# Substitutions in a minibinder against a PadR-like regulator

The target is a PadR-like family transcriptional regulator from Bacillaceae.

Target sequence: MALRYALLGLLTKGEATGYELNQRFKETMIHFWKAHHTQIYRELGKMEQEQLVSSHVIHQVEYPDKKLYKLEKQGQHLLLQWMMNMNVAQPTLKDDLLLKASLFHLIPKDVALSYLQKAKEQHLFGVGLMNEWRTTHFPGNEFSSADLGEYLTSEFGRRYMQHWIDWCDWAMAIIESEKNKESIERKQE

Starting binder sequence: QRSIADKFDDQYEFLTDLFNAALEQNKKNGGSEETAAKIVALYEENLAKLEKKYAKKANGDDDDDDEDEEEEEALAMAHEFLLLVAEDQ

All structures and outcomes here are computed predictions, not laboratory measurements.

## N20D

Binder N20, in helix 1, hydrogen-bonds to target Q60. What happens when it becomes aspartate?

Prediction: The design is predicted to bind far worse, and it cannot be placed reliably on the target. One possible reason is repulsion between the new negative charge and nearby target D65.

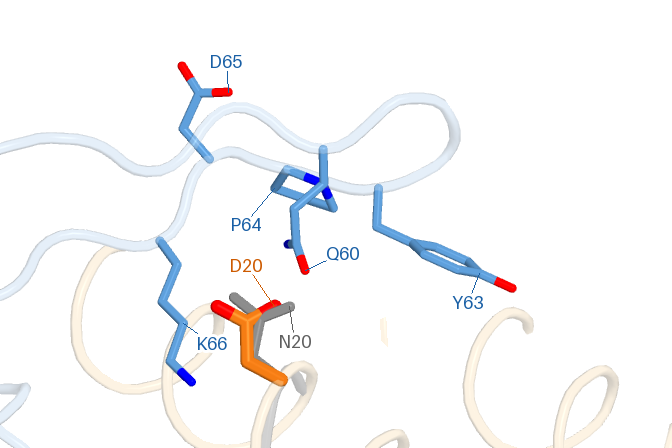
N20D, overlaid on the earlier pose, with the old side chain gray, the new one orange, and target residues including Q60, D65 and K66 blue. In every panel, a dashed line is a polar contact in that particular model; only those that persist from model to model count as bonds in the text.

## E67Q/D68N

In helix 3, binder E67 hydrogen-bonds to target Q39 and forms a salt bridge with R42, while binder D68 grazes target H36. What if both acids become amides?

Prediction: Predicted binding is essentially unchanged. Q67 only brushes target R42 and N68 makes no lasting contact, so these charges seem dispensable in the starting design.

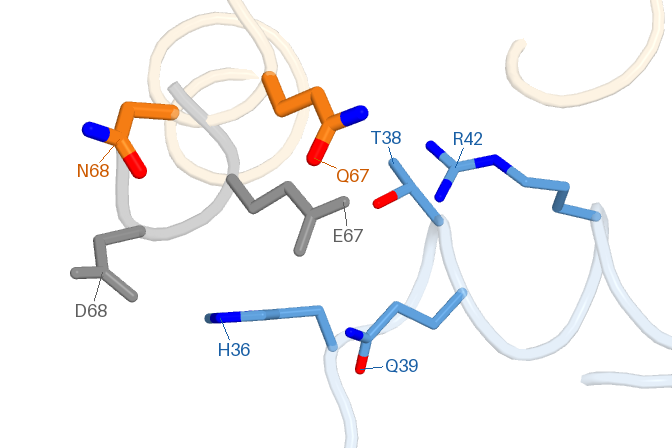
E67Q/D68N with target H36, T38, Q39 and R42.

## F14L/N20D

Binder F14 nestles against target Y19, H37 and Y41, and binder N20 bonds to target Q60. How do leucine and aspartate fare in their places?

Prediction: Predicted binding is greatly reduced, with no trustworthy model of the complex. N20D did this alone, so the result says little about F14L.

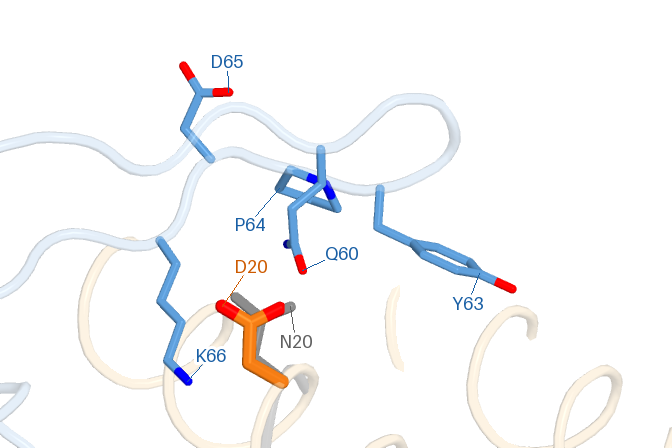
N20D from this pair, overlaid on the earlier pose near target Q60, D65 and K66.

## Y12I

Binder Y12 makes glancing contact with target P64. Does isoleucine make a difference?

Prediction: The design is predicted to bind about as well. I12 has no persistent target contact, and binder E67 loses its hydrogen bond to target Q39. The tyrosine probably adds little, and the starting design stays in place.

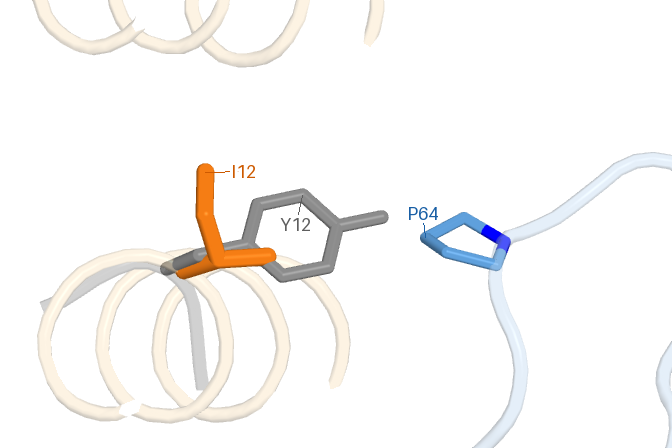
Y12I beside target P64.

## N29V

Binder N29, in helix 1, has no regular partner on the target. What does valine do here?

Prediction: N29V is predicted to boost binding and is carried forward in the best design so far. Valine does not engage the target either, and binder D17 stops packing against target Y41, so the contacts do not explain the gain.

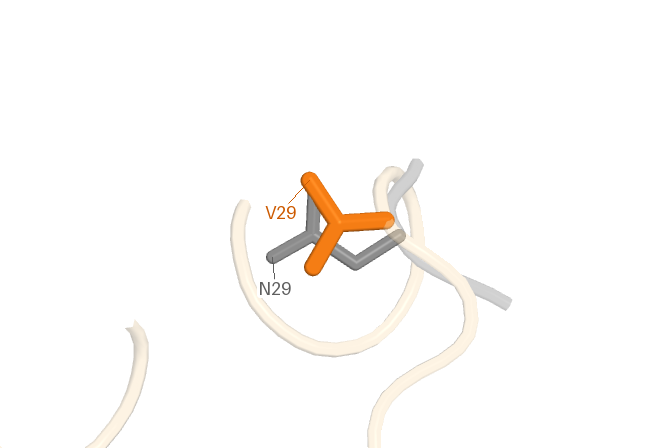
N29V, with no target residue close enough to show.

## D68F

In the best design so far, binder D68 hydrogen-bonds to target H36. What if phenylalanine replaces it?

Prediction: The design is predicted to bind worse. F68 finds no stable partner, and binder Q11, F14 and E70 lose contacts with target H37, Y19 and T38, respectively. Since the earlier design containing D68N was tolerated, the bulky ring may be unsettling the fit.

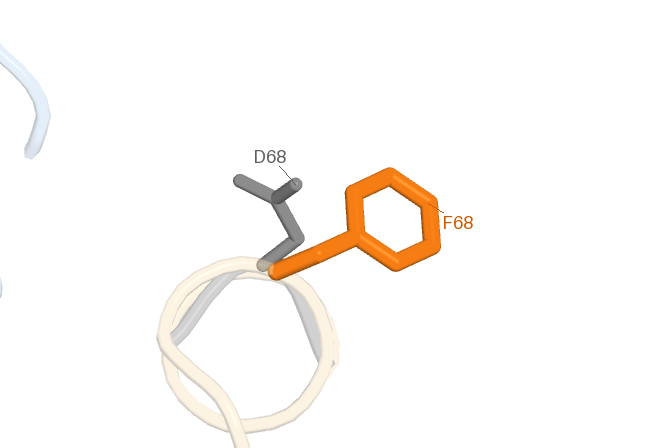
D68F, with the old binder overlaid on the new pose and no target residue close enough to show.

## R2E/E67P

Binder R2 lies against target R42, which also forms a salt bridge with binder E67. What comes of glutamate at 2 and proline at 67?

Prediction: Predicted binding stays about level. E2 now forms the salt bridge with target R42, while P67 skims target H36. The new pairing may offset the lost one, or neither may matter much.

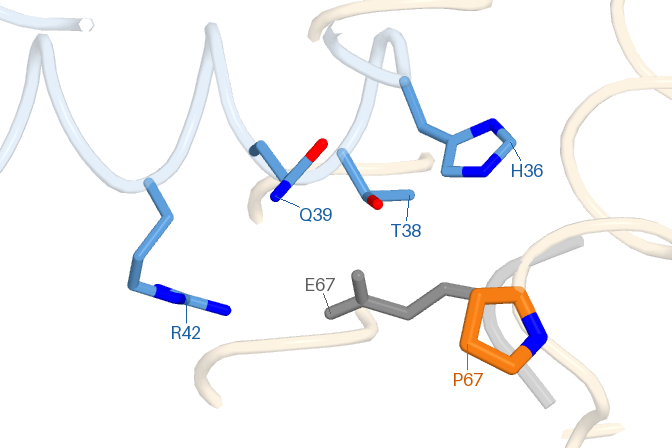
E67P with target H36, T38, Q39 and R42.

## E24I/E67A

Binder E24 forms a salt bridge with target K66 but also sits near the like-charged target E20. Binder E67 pairs with target R42. What if both become nonpolar?

Prediction: This pair is predicted to diminish binding sharply. Both salt bridges vanish, leaving I24 just within reach of target K66 and A67 of target H36. Other designs tolerated losing E67, which points toward E24I, although it is never tested alone.

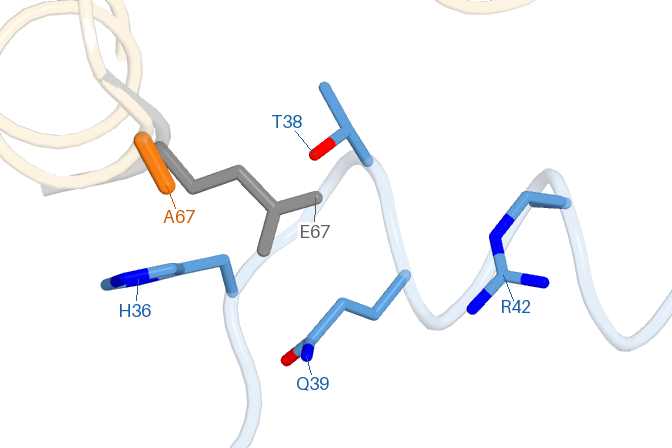
E67A with target H36, T38, Q39 and R42.

## Q11L

Binder Q11 hydrogen-bonds to target H37. How does leucine, similar in size but nonpolar, compare?

Prediction: Predicted binding is reduced. L11 rests against target T38 instead, while binder D68 loses its hydrogen bond to target H36 and binder E71 its salt bridge to target K26. Glutamine may help align this polar network.

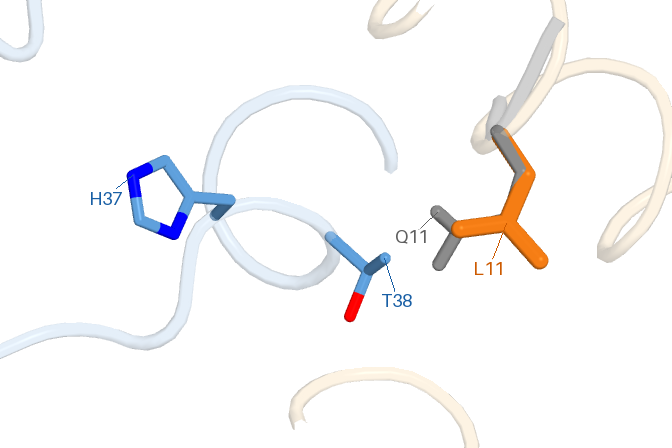
Q11L with target H37 and T38.

## E13R

Binder E13 lies against target Y41 and Y69, hydrogen-bonding to the latter. What does reversing its charge do?

Prediction: There is little change in predicted binding. R13 stays against target Y41, reaches K67 and hydrogen-bonds to the backbone of D65. It apparently trades one set of contacts for a comparable one.

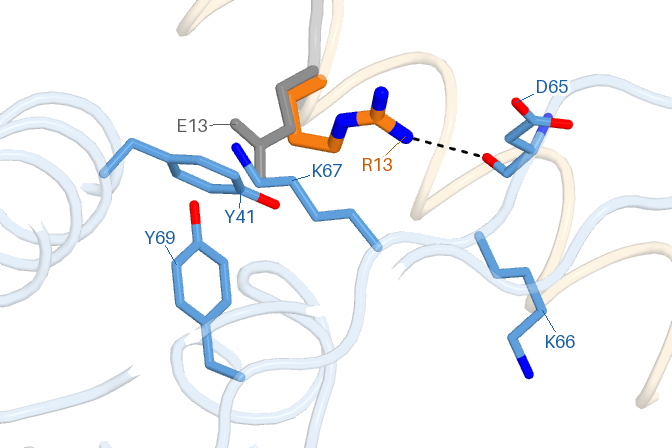
E13R with target Y41, D65, K67 and Y69.

## A21Y

Binder A21 touches target Y19 with only a methyl group for a side chain. What happens with a much larger tyrosine?

Prediction: The design is predicted to bind better, and A21Y joins N29V in the best design so far. The partner is still target Y19, but an aromatic ring probably covers more of it.

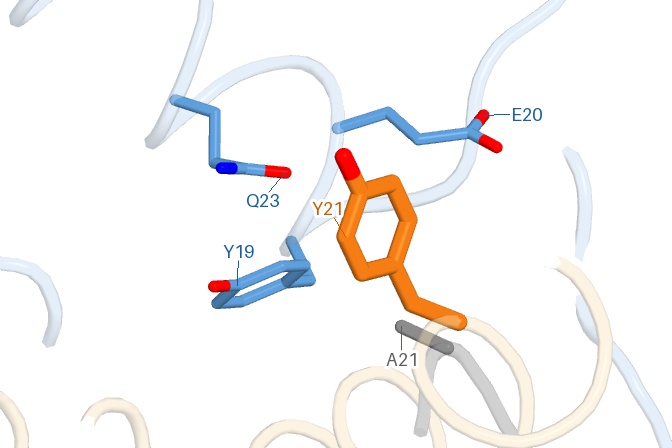
A21Y with target Y19, E20 and Q23.

## F14L/E70M

Binder F14 contacts target Y19, H37 and Y41, while binder E70 leans on target T38. What is the effect of leucine at 14 with methionine at 70?

Prediction: Together they are predicted to diminish binding. L14 no longer reaches target Y19, M70 hardly meets T38, and polar links to target H37, H36 and K26 are lost elsewhere. The smaller leucine may fill the site less well, but either substitution could be responsible.

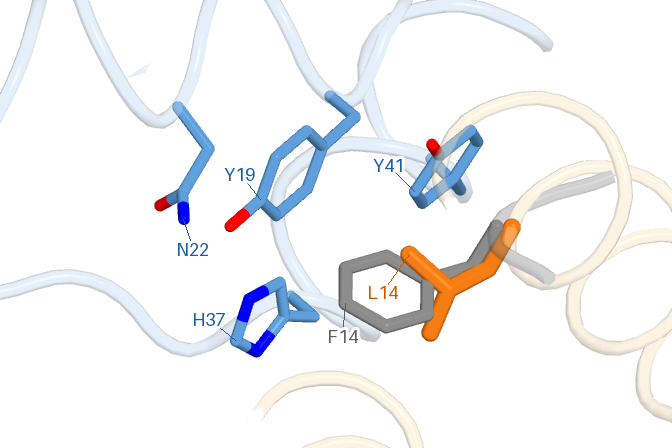
F14L with target Y19, N22, H37 and Y41.

## E13Q

Binder E13 still contacts target Y41 and bonds to Y69. What about neutral glutamine?

Prediction: Predicted binding is largely unchanged. Q13 lies against target Y41 and K67 and gives up the Y69 bond. As with arginine, contact with Y41 survives, suggesting that charge matters little here. E13 is retained.

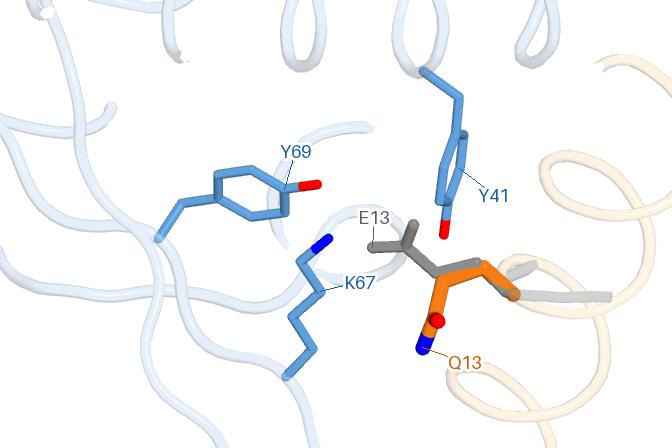
E13Q with target Y41, K67 and Y69.

## E71Q

Binder E71 forms a salt bridge with target K26, rests on H36 and hydrogen-bonds to the backbone and side chain of H37. What if it keeps its shape but loses its charge?

Prediction: The design is predicted to bind much worse. Q71 preserves the histidine contacts, and only the salt bridge disappears. Attraction to target K26 therefore looks important.

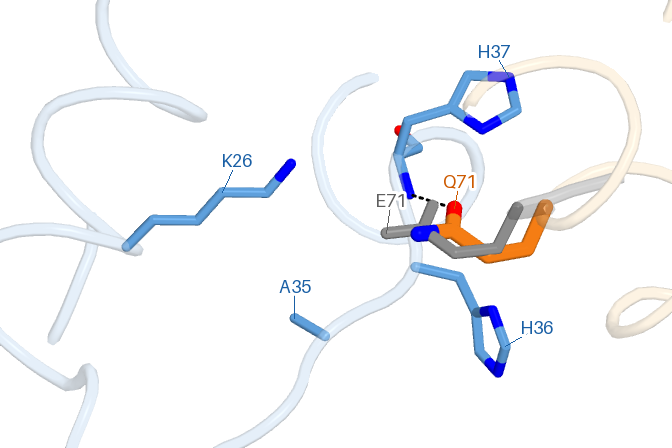
E71Q with target K26, A35, H36 and H37.

## Y21N

Binder Y21 sits against target Y19. How does a small, polar asparagine behave there?

Prediction: Predicted binding is strongly reduced. N21 still touches target Y19, but binder D17 loses its contact with target T17 and its hydrogen bond to the G18 backbone. Asparagine likely packs poorly against the ring and disturbs its neighbour on the helix.

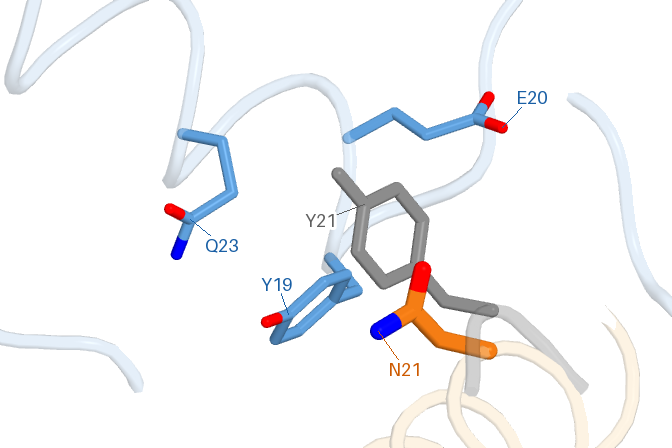
Y21N with target Y19, E20 and Q23.

## E70M

Binder E70 contacts target T38. What does methionine do on its own?

Prediction: E70M is predicted to diminish binding. M70 still lies against target T38, so the contacts offer no explanation. This substitution could also account for the F14L/E70M result, leaving the effect of F14L unresolved.

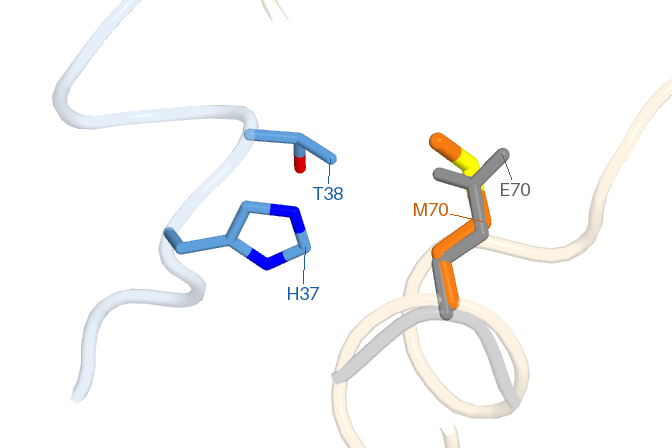
E70M with target H37 and T38.

## Y21F

Binder Y21 presents its ring to target Y19. Does removing the hydroxyl matter?

Prediction: The design is predicted to bind about equally well. F21 keeps the contact with target Y19, suggesting that the ring supplies the benefit. Tyrosine remains in the best design so far.

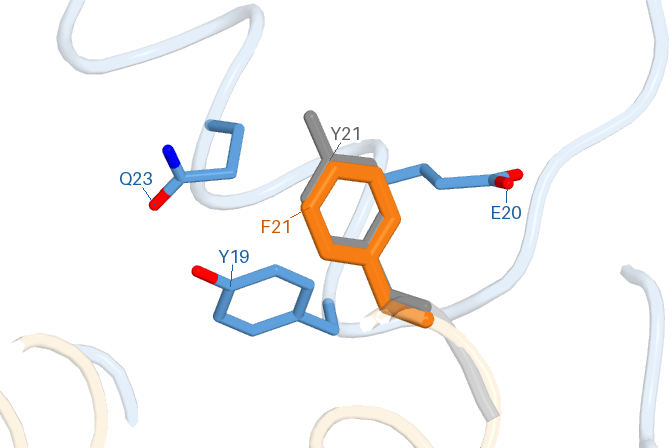
Y21F with target Y19, E20 and Q23.

## D10I/N20L

Binder D10 touches target Y41, and binder N20 hydrogen-bonds to target Q60. What happens when both become hydrophobic?

Prediction: Predicted binding is improved, and both substitutions are kept. I10 spans target T38, Y41 and R42, while L20 exchanges the Q60 bond for contact with target K66. Binder E70 lets go of target T38. Broader nonpolar packing, perhaps along the carbon chains of arginine and lysine, is a plausible cause, but neither substitution can be credited alone.

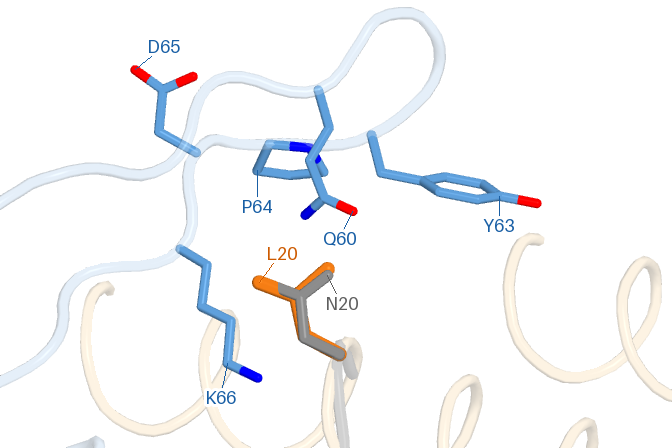
N20L with target Q60, Y63, P64, D65 and K66.

## What this target wants from a binder

The best design overall carries D10I/N20L/A21Y/N29V and is predicted to bind far better than the start, with a confidently modelled interface.

Final binder sequence: QRSIADKFDIQYEFLTDLFLYALEQNKKVGGSEETAAKIVALYEENLAKLEKKYAKKANGDDDDDDEDEEEEEALAMAHEFLLLVAEDQ

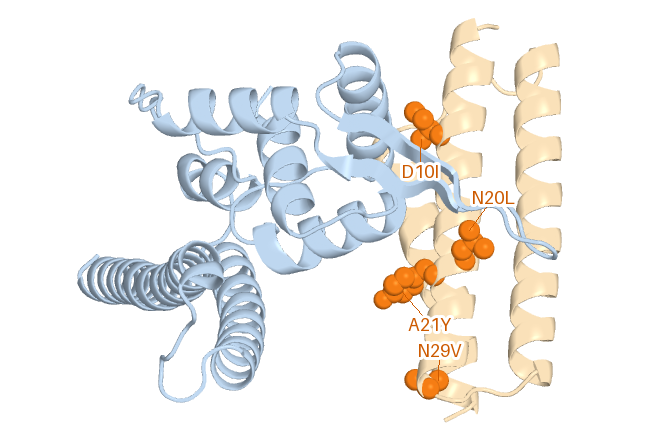
The final complex, with the target pale blue, the binder pale orange and the side chains of D10I/N20L/A21Y/N29V as orange spheres.

Along binder helix 1, the predictions favor an aromatic ring at 21, either tyrosine or phenylalanine, against target Y19. They also favor hydrophobic I10 and L20 as a pair, polar Q11 facing target H37 and, for unclear reasons, V29. Binder F14 and D17 sit centrally against target Y19 and Y41, and binder F19, L23 and Y43 cover the target loop at Y63 and P64, though none of these is tested individually.

On helix 3, the clearest preference is a negative charge at binder 71, opposite target K26. Binder E24, paired with target K66, is probably worth keeping too. Binder positions 12, 13 and 67 appear more forgiving.

The predictions disfavor aspartate at binder position 20, asparagine at 21 and glutamine at 71. They also caution against adding hydrophobic residues indiscriminately: Q11L, D68F and E70M each reduce predicted binding, suggesting that these positions around target H36, H37 and T38 are best left polar.